User: The target is an HTH-type transcriptional repressor KstR2 C-terminal domain-containing protein from Streptomyces.

Target sequence: MGPLLSRARQIADLDTDPLLRLRLLSESLPSIIFRRLDHIWVYEHGYRSPSGAELKTLLGKRSDFGQVISGLLTEAVDQGTFRAMPPRLATLQFLNLHNHTYQWVRTDGQWDAAFLSREYCATLFRGSGAPDHALPKLEKQAEAFKHDHPELPLDPEAGWNPPPAT

Starting minibinder: DSPAYERRAEELMRDHNAEHARLMAKLNASPPGSPEARGYKAAIIRALYKAIMQAFNAIDLEEFFN

A model of the two together, with the target as the first chain:
């Protein structure tokens, strides 16, 4: 969760359209799930559950990430791209759709993180009022961002190893 | 001073601990590197993920109603 939150703040601070920033953060979520299915939130040895303190830290970082998403959704509403929506409900829709990918996704399946993010954002952004023609442009922008910014990988845990369980 | 969702999350994690112990016992009884052992490792990871997502739902319920 820590690398994801740090990347989210970096992406949220970009001087770009809020839909692009949301699309980039959208891809980070399944990217982490794919990388971490064998190791997500579990230390390598013992597969232990988080402690009370570790759990509180996870809850706090999830709440902070939700605030970043909520802020970007609010920007899209304020500029007129999205229809007026309850901000908390819109944030829940975004997070719940992405986060439940862990229940069914296979790392050897036909859909990678970029594909899932494209489909999830197409559904959410159309439902929020974005015009259909904006979605192909958004995908080109997301691919250009990944090409132009290798220092900001959307899989923020690439090369990171979790602490060993003890 | 703890938000109510933190207490609910701790309760959810305690409920998870019995399932975790059951799966660990099955893993430990399986031949190392076997398909059975890999299956139990995956089940442990997904069960932990489920418990954490249920804890996140407690945040969402509290924030949604408050």
């Amino acid at each position: 969760m820590g690398p994801l939150l740090s990347r989210a703040r970096q992406i949220a601070d970009l001087d770009t359209d809020p839909l692009l920033r949301l699309r980039l953060l959208s891809e980070s979520l399944p990217s982490i799930i794919f990388r971490r299915l064998d190791h997500i939130w579990v230390y390598e040895h013992g597969y232990r559950s988080p402690s009370g303190a570790e759990l509180k830290t996870l809850l706090g970082k999830r709440s902070d990430f939700g605030q970043v998403i909520s802020g970007l959704l609010t920007e899209a509403v304020d500029q007129g791209t999205f229809r007026a929506m309850p901000p908390r409900l819109a944030t829940l829709q975004f997070l719940n759709l992405h986060n439940h990918t862990y229940q069914w996704v296979r790392t050897d399946g036909q859909w990678d993180a970029a594909f899932l993010s494209r489909e999830y954002c197409a559904t959410l952004f159309r439902g929020s009022g974005a015009p259909d023609h904006a979605l192909p442009k958004l995908e080109k922008q997301a691919e250009a961002f990944k090409h132009d910014h290798p220092e900001l990988p959307l899989d923020p845990e690439a090369g990171w190893n979790p602490p060993p369980a003890t | 001073d703890s938000p109510a969702y933190e207490r609910r999350a701790e309760e959810l994690m305690r409920d998870h601990n019995a399932e975790h112990a059951r799966l660990m016992a099955k893993l430990n009884a399986s031949p190392p590197g076997s398909p059975e052992a890999r299956g139990y490792k995956a089940a442990i990871i997904r069960a932990l993920y489920k418990a954490i997502m249920q804890a996140f739902n407690a945040i969402d319920l509290e924030e949604f109603f408050n």

All structures and effects on binding here are computed rather than measured. Does changing the binder's His20 to Met weaken or strengthen its association with the target?

Reply: It is predicted to weaken it, so His20 stays. Neither sequence docks reliably, which leaves no contacts to explain this first-helix substitution.

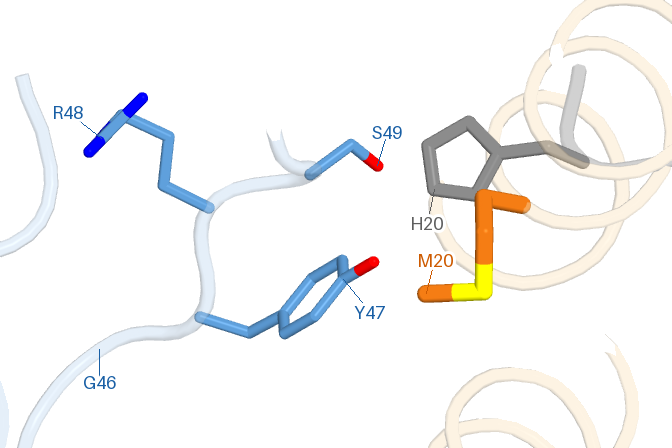
His20 to Met near target Tyr47, Arg48 and Ser49, with the old side chain gray, the new one orange and target residues blue. These views use one predicted model apiece and draw its polar contacts as dashes; the text counts only contacts that most of the models share.

User: Is it correct to say that Tyr49 to His outperforms the parent sequence?

Reply: Yes, by a wide predicted margin. The binder now adopts a well-defined pose, with His49 in its second helix lying against target Asp38 and Tyr102. The smaller ring may fit where tyrosine is too bulky. This variant becomes the parent sequence.

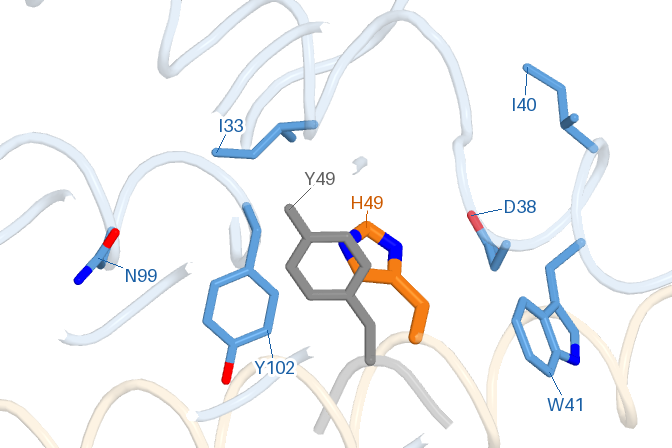
Tyr49 to His near target Asp38, Trp41 and Tyr102.

User: Is Lys41 to Arg with Ile52 to Val worth synthesizing for tighter binding?

Reply: No, it is expected to bind far worse. In the parent sequence, these second-helix residues rest on target Tyr47 and Leu58, respectively, while the variant cannot be placed reliably. Either the broader arginine or the shorter valine could be responsible.

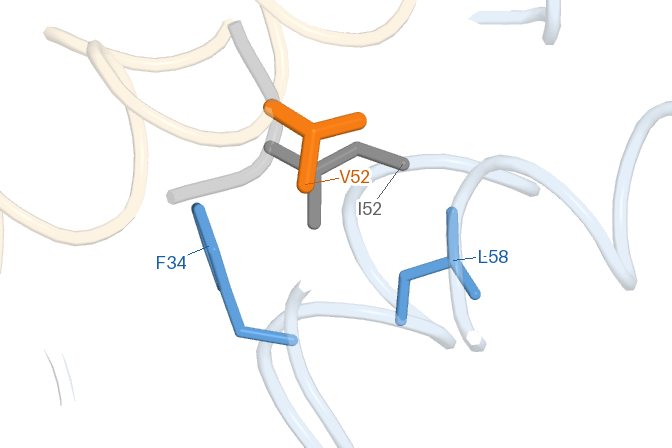
Ile52 to Val near target Phe34 and Leu58.

User: What is your best estimate of how His49 to Asn affects binding?

Reply: It weakens it, by this prediction. Asparagine still meets target Asp38 but not Tyr102. Elsewhere, binder Met13 reaches target Pro50, and binder Phe64 leaves target Ser70. A small polar amide may fill the site less well, and His49 stays.

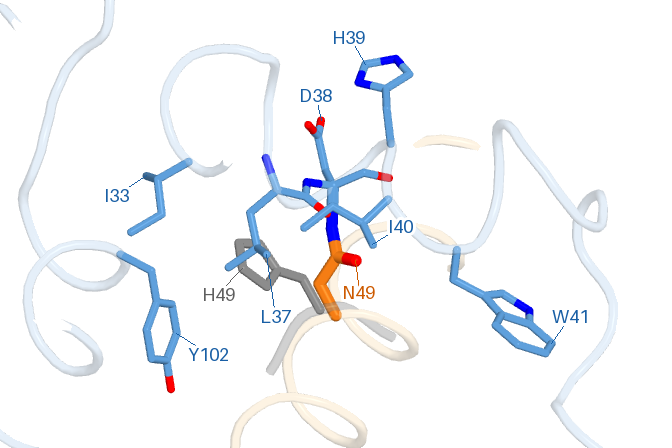
His49 to Asn near target Leu37, Asp38 and Tyr102.

User: Does Ala9 to Ile represent an improvement in binding?

Reply: Yes, a predicted improvement, and Ile9 joins the parent sequence. In the first helix, alanine sits against target Leu59, whereas isoleucine grazes both Leu55 and Leu59. A larger hydrophobic group plausibly suits these leucines, but binder Tyr5 and Glu6 lose touch with target Leu59 and Lys56, so the contacts do not readily explain the gain.

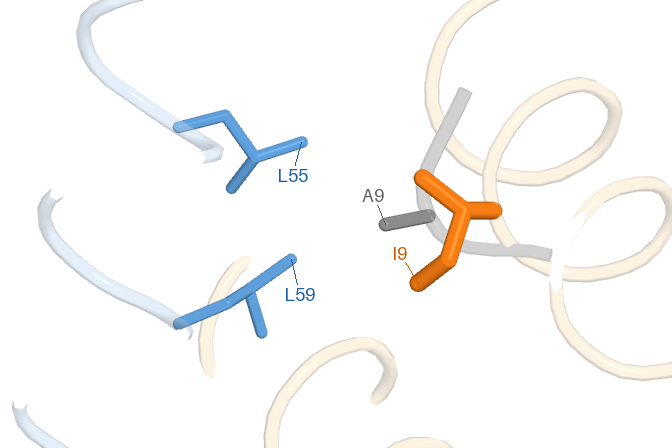
Ala9 to Ile near target Leu55 and Leu59.

User: Does Leu61 to Ser weaken or strengthen the association?

Reply: It greatly weakens the modelled association. Leu61, late in the second helix, only brushes target Leu92, and serine makes no lasting contact. Among other rearrangements, binder Ile45, Ile59 and Asp60 lose their packing against target Val42, Arg62 and Leu95, respectively, so leucine may help seat the whole helix.

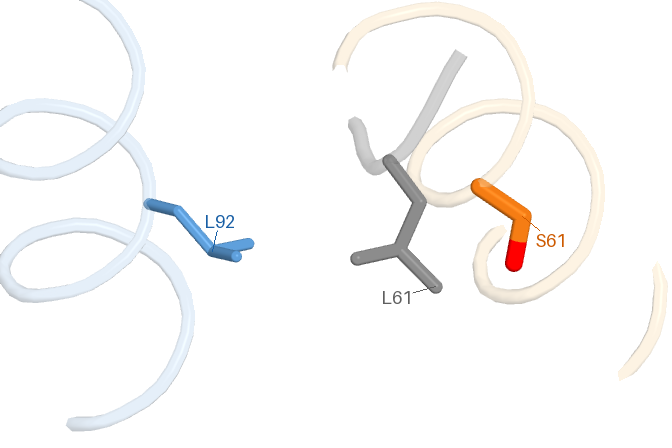
Leu61 to Ser near target Leu92.

User: Is it correct that Asp60 to Trp outperforms the parent sequence?

Reply: No, it is predicted to underperform badly. Asp60, in the second helix, forms a salt bridge with target Arg62 and touches Leu95. Tryptophan instead lies against target Gly66, Arg88, Thr91 and Leu92, hydrogen bonding to the Arg88 backbone as the binder shifts. The new contacts apparently cannot make up for the lost charge pair and altered pose.

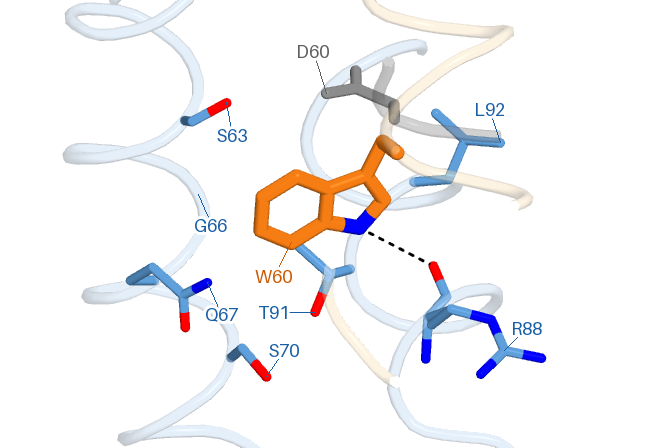
Asp60 to Trp near target Gly66, Arg88, Thr91 and Leu92.

User: Is Ile59 to Val worth making if my goal is tighter binding?

Reply: No, its predicted binding is far worse. Both side chains reach from the second helix to target Leu59 and Arg62. Binder Glu63 loses packing against target Ser63, and binder Phe56 gains target Leu37. Removing one carbon may loosen the fit, though the contacts hardly explain so large a drop.

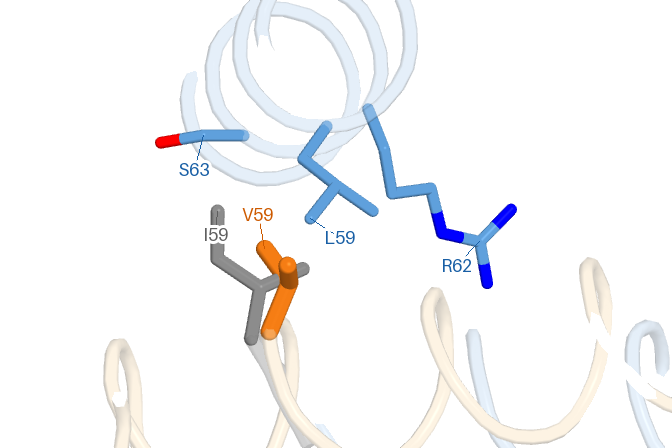
Ile59 to Val near target Leu59, Arg62 and Ser63.

User: Could you estimate whether Met53 to Arg strengthens, weakens or preserves binding?

Reply: It sharply weakens computed binding. Met53, midway along the second helix, nestles among target Phe34, Asn99 and Tyr102, and with arginine no dependable pose emerges. This partly aromatic site probably accepts a flexible nonpolar chain more readily than a charge.

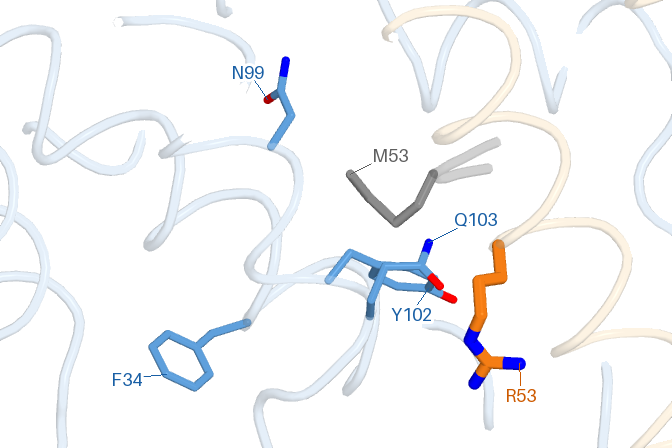
Met53 to Arg near target Phe34, Asn99 and Tyr102.

User: Does Ile45 to Glu improve binding?

Reply: No, it is a large predicted regression. Glutamate keeps this second-helix position's contacts with target Val42 and Tyr47, even adding a hydrogen bond to the tyrosine. However, it brings a negative charge close to target Asp38, and repulsion likely outweighs the new bond.

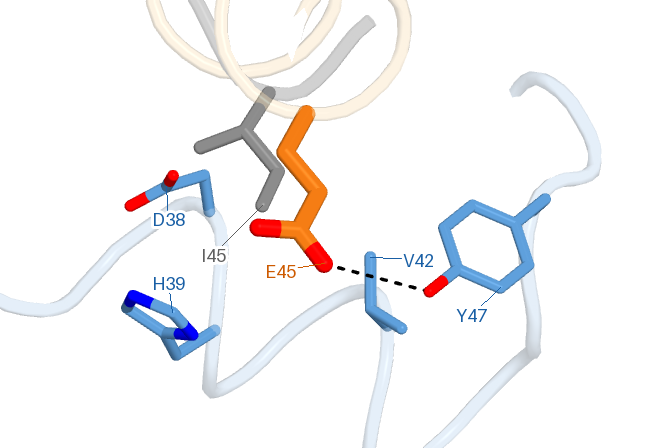
Ile45 to Glu near target Asp38, Val42 and Tyr47.

User: Does His49 to Met weaken or strengthen the association?

Reply: Neither, as modelled, so His49 stays. In the current parent sequence, histidine hydrogen bonds to target Asp38 and touches Tyr102. Methionine lies against target Leu37 and Asp38, suggesting that nonpolar packing can stand in for that bond.

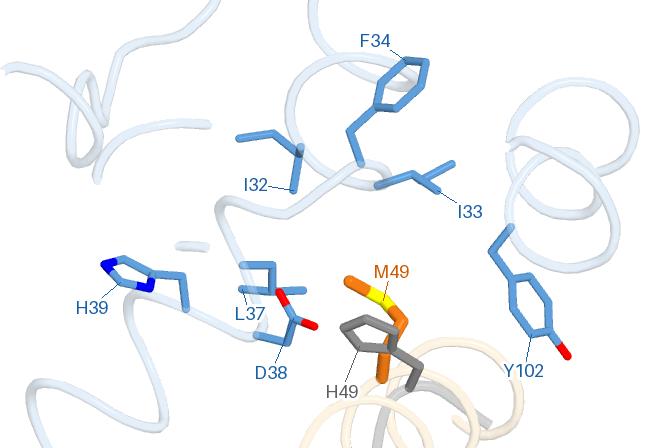
His49 to Met near target Leu37, Asp38 and Tyr102.

User: Would it be correct to say that His49 to Leu outperforms the parent sequence?

Reply: No, predicted performance is on par, and histidine is retained. Leucine touches target Asp38 without the hydrogen bond or the Tyr102 contact, so neither seems essential. Size may matter more, with histidine, methionine and leucine all falling between asparagine and tyrosine.

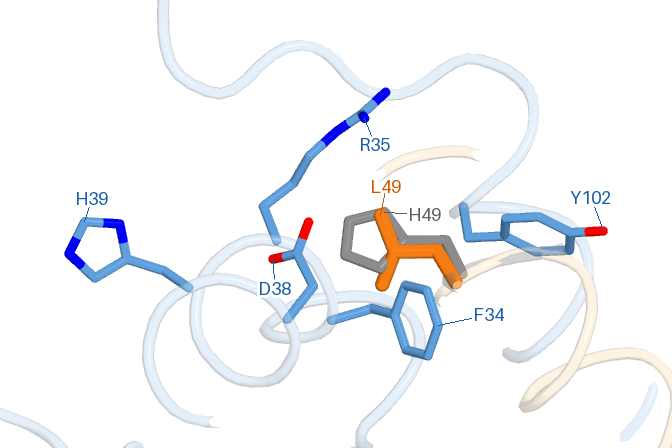
His49 to Leu near target Phe34, Asp38 and Tyr102.

User: Is Glu63 to Met worth synthesizing for a tighter binder?

Reply: Probably not, since computed binding looks unchanged. Near the end of the second helix, Glu63 hydrogen bonds to target Ser63 and, through its backbone, to Arg88. Methionine exchanges these for contact with target Gln67, apparently an even trade. Glu63 stays.

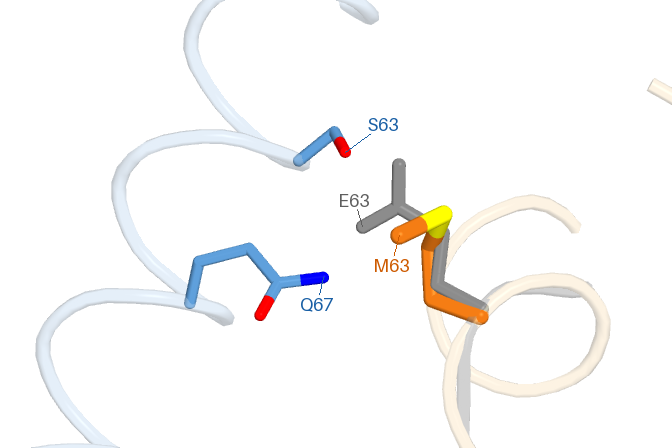
Glu63 to Met near target Ser63 and Gln67.

User: What is your best estimate for Lys41 to Met?

Reply: Predicted binding is much weaker. Lysine lies against target Tyr47, while methionine finds no stable partner. The binder shifts, and its Leu48 leaves target Trp41. Lysine's charged tip may favor the aromatic ring, although the contacts do not establish that.

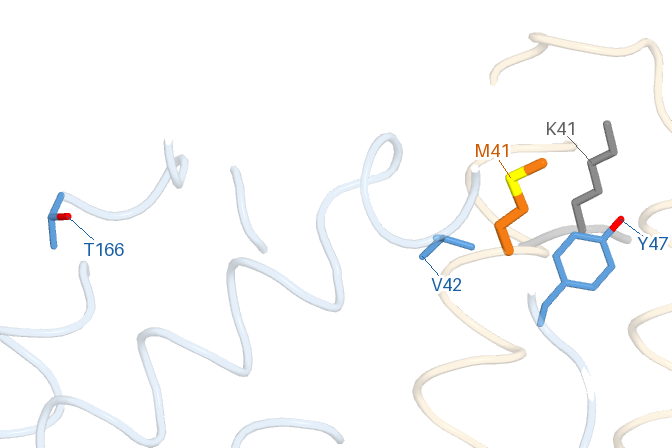
Lys41 to Met near target Val42, Tyr47 and Thr166.

User: Does Asp60 to Leu represent an improvement?

Reply: No, a large regression is predicted. The salt bridge to target Arg62 disappears, leucine only skims target Leu95, Asn96 and Asn99, and the binder moves. Together with the tryptophan variant, this suggests that the charge pair holds the helix in place.

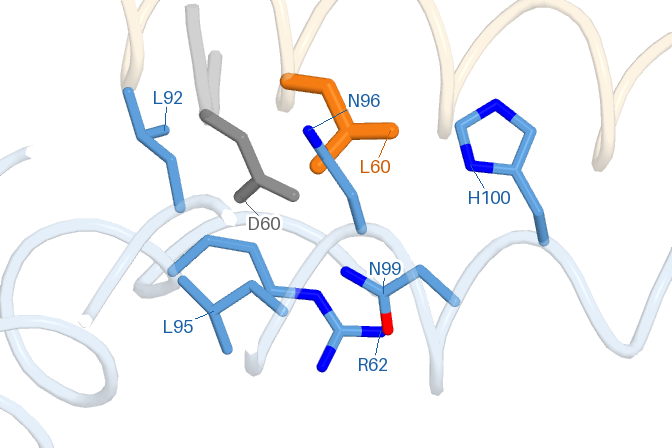
Asp60 to Leu near target Arg62, Leu95, Asn96 and Asn99.

User: Is it correct that Leu48 to Ala with His49 to Phe outperforms the parent sequence?

Reply: No, it falls far short in the prediction. Alanine gives up the second helix's Leu48 contacts with target Trp41 and Pro50. Phenylalanine meets target Arg36, Leu37 and Tyr102 but cannot hydrogen bond to Asp38, and binder Glu63 also loses its hydrogen bonds. Lost hydrophobic packing, an oversized ring or both could be the cause.

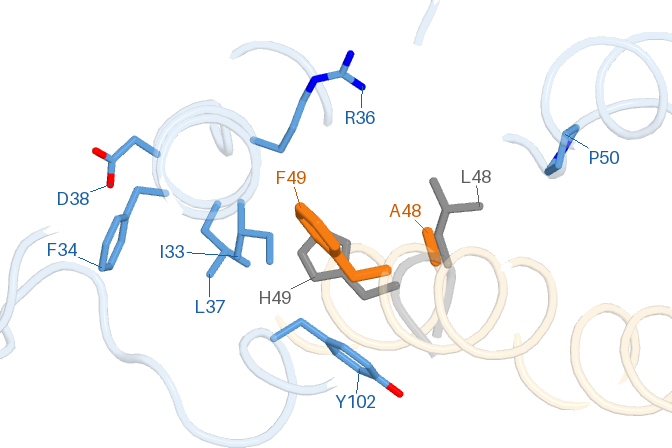
Leu48 to Ala and His49 to Phe near target Leu37, Asp38, Pro50 and Tyr102.

User: Is Ala51 to Leu with Phe65 to Gly worth synthesizing?

Reply: Likely yes, as it is predicted to bind better, and both substitutions enter the parent sequence. Ala51, in the second helix, has no regular partner, whereas leucine reaches target Pro50. In the binder's tail, Phe65 rests on target Leu92, while glycine only grazes Arg88 and Leu92. Binder His20 also gains a hydrogen bond to target Ser49. Covering the nonpolar proline ring may help, but neither substitution can be credited alone.

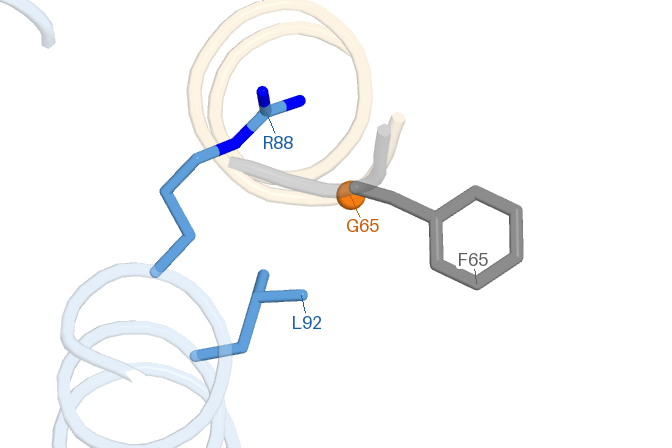
Phe65 to Gly near target Arg88 and Leu92.

User: Could you estimate whether Gln54 to Pro strengthens, weakens or preserves binding?

Reply: It preserves it, by this prediction, and Gln54 stays. Neither residue engages the target consistently. Binder Phe56 gains target Phe34 and Leu59, while binder Met53 loses target Tyr102. Proline usually strains a helix, so this tolerance within the second helix deserves caution.

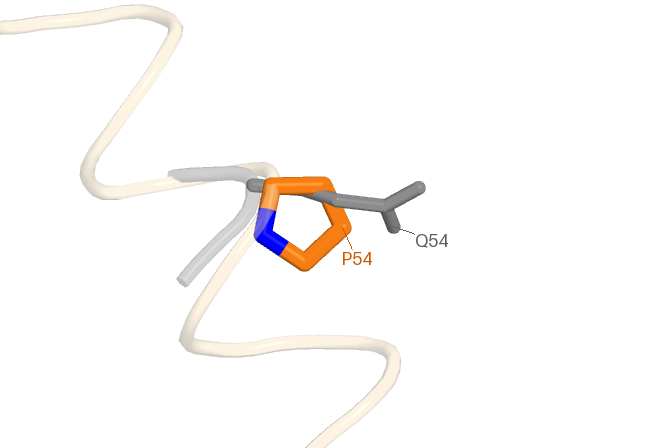
Gln54 to Pro, with no target residue close enough to draw.

User: Does Met53 to Arg improve binding in the current parent sequence?

Reply: No, it is again a large predicted regression. Met53 touches target Asn99, Tyr102 and Gln103, and its backbone hydrogen bonds to Asn99. Arginine keeps only Gln103. The binder shifts, its Phe56 and Ile59 leave target Arg62, and a new salt bridge from binder Glu6 to target Lys56 does not compensate. The site again seems unsuited to a bulky charge.

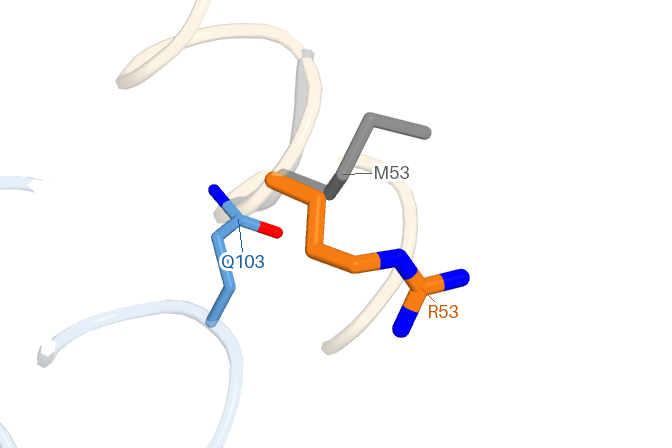
Met53 to Arg near target Gln103, with the old binder laid onto the new pose.

User: Which sequence ranks best overall, and what does this target want from a binder?

Reply: The best combines Ala9 to Ile, Tyr49 to His, Ala51 to Leu and Phe65 to Gly. It has a confidently modelled interface and is predicted to bind far better than the start.

Final sequence: DSPAYERRIEELMRDHNAEHARLMAKLNASPPGSPEARGYKAAIIRALHKLIMQAFNAIDLEEFGN

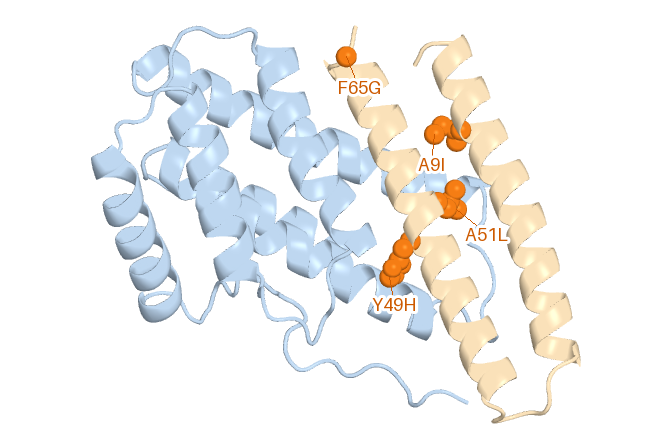
The whole final complex, with the target pale blue, the binder pale orange and side chains that differ from the start as orange spheres.

The predictions favor an interface carried by the binder's second helix. They call for a negative charge at position 60 facing target Arg62, lysine at 41 against target Tyr47, and a medium-sized residue at 49, such as histidine, methionine or leucine. Hydrophobic Ile45, Met53, Ile59 and Leu61 are each worth keeping, while support for Leu48, Leu51, Ile52 and the tail's Gly65 comes from paired substitutions. In the first helix, the predictions favor Ile9 beside target Leu59 and His20 hydrogen bonding to target Ser49 and the Tyr47 backbone. Binder positions 54 and 63 appear more tolerant.

They disfavor a negative charge at 45 near target Asp38, arginine at 53, tyrosine or asparagine at 49, nonpolar replacements for Lys41 or Asp60, and smaller side chains at 59 or 61.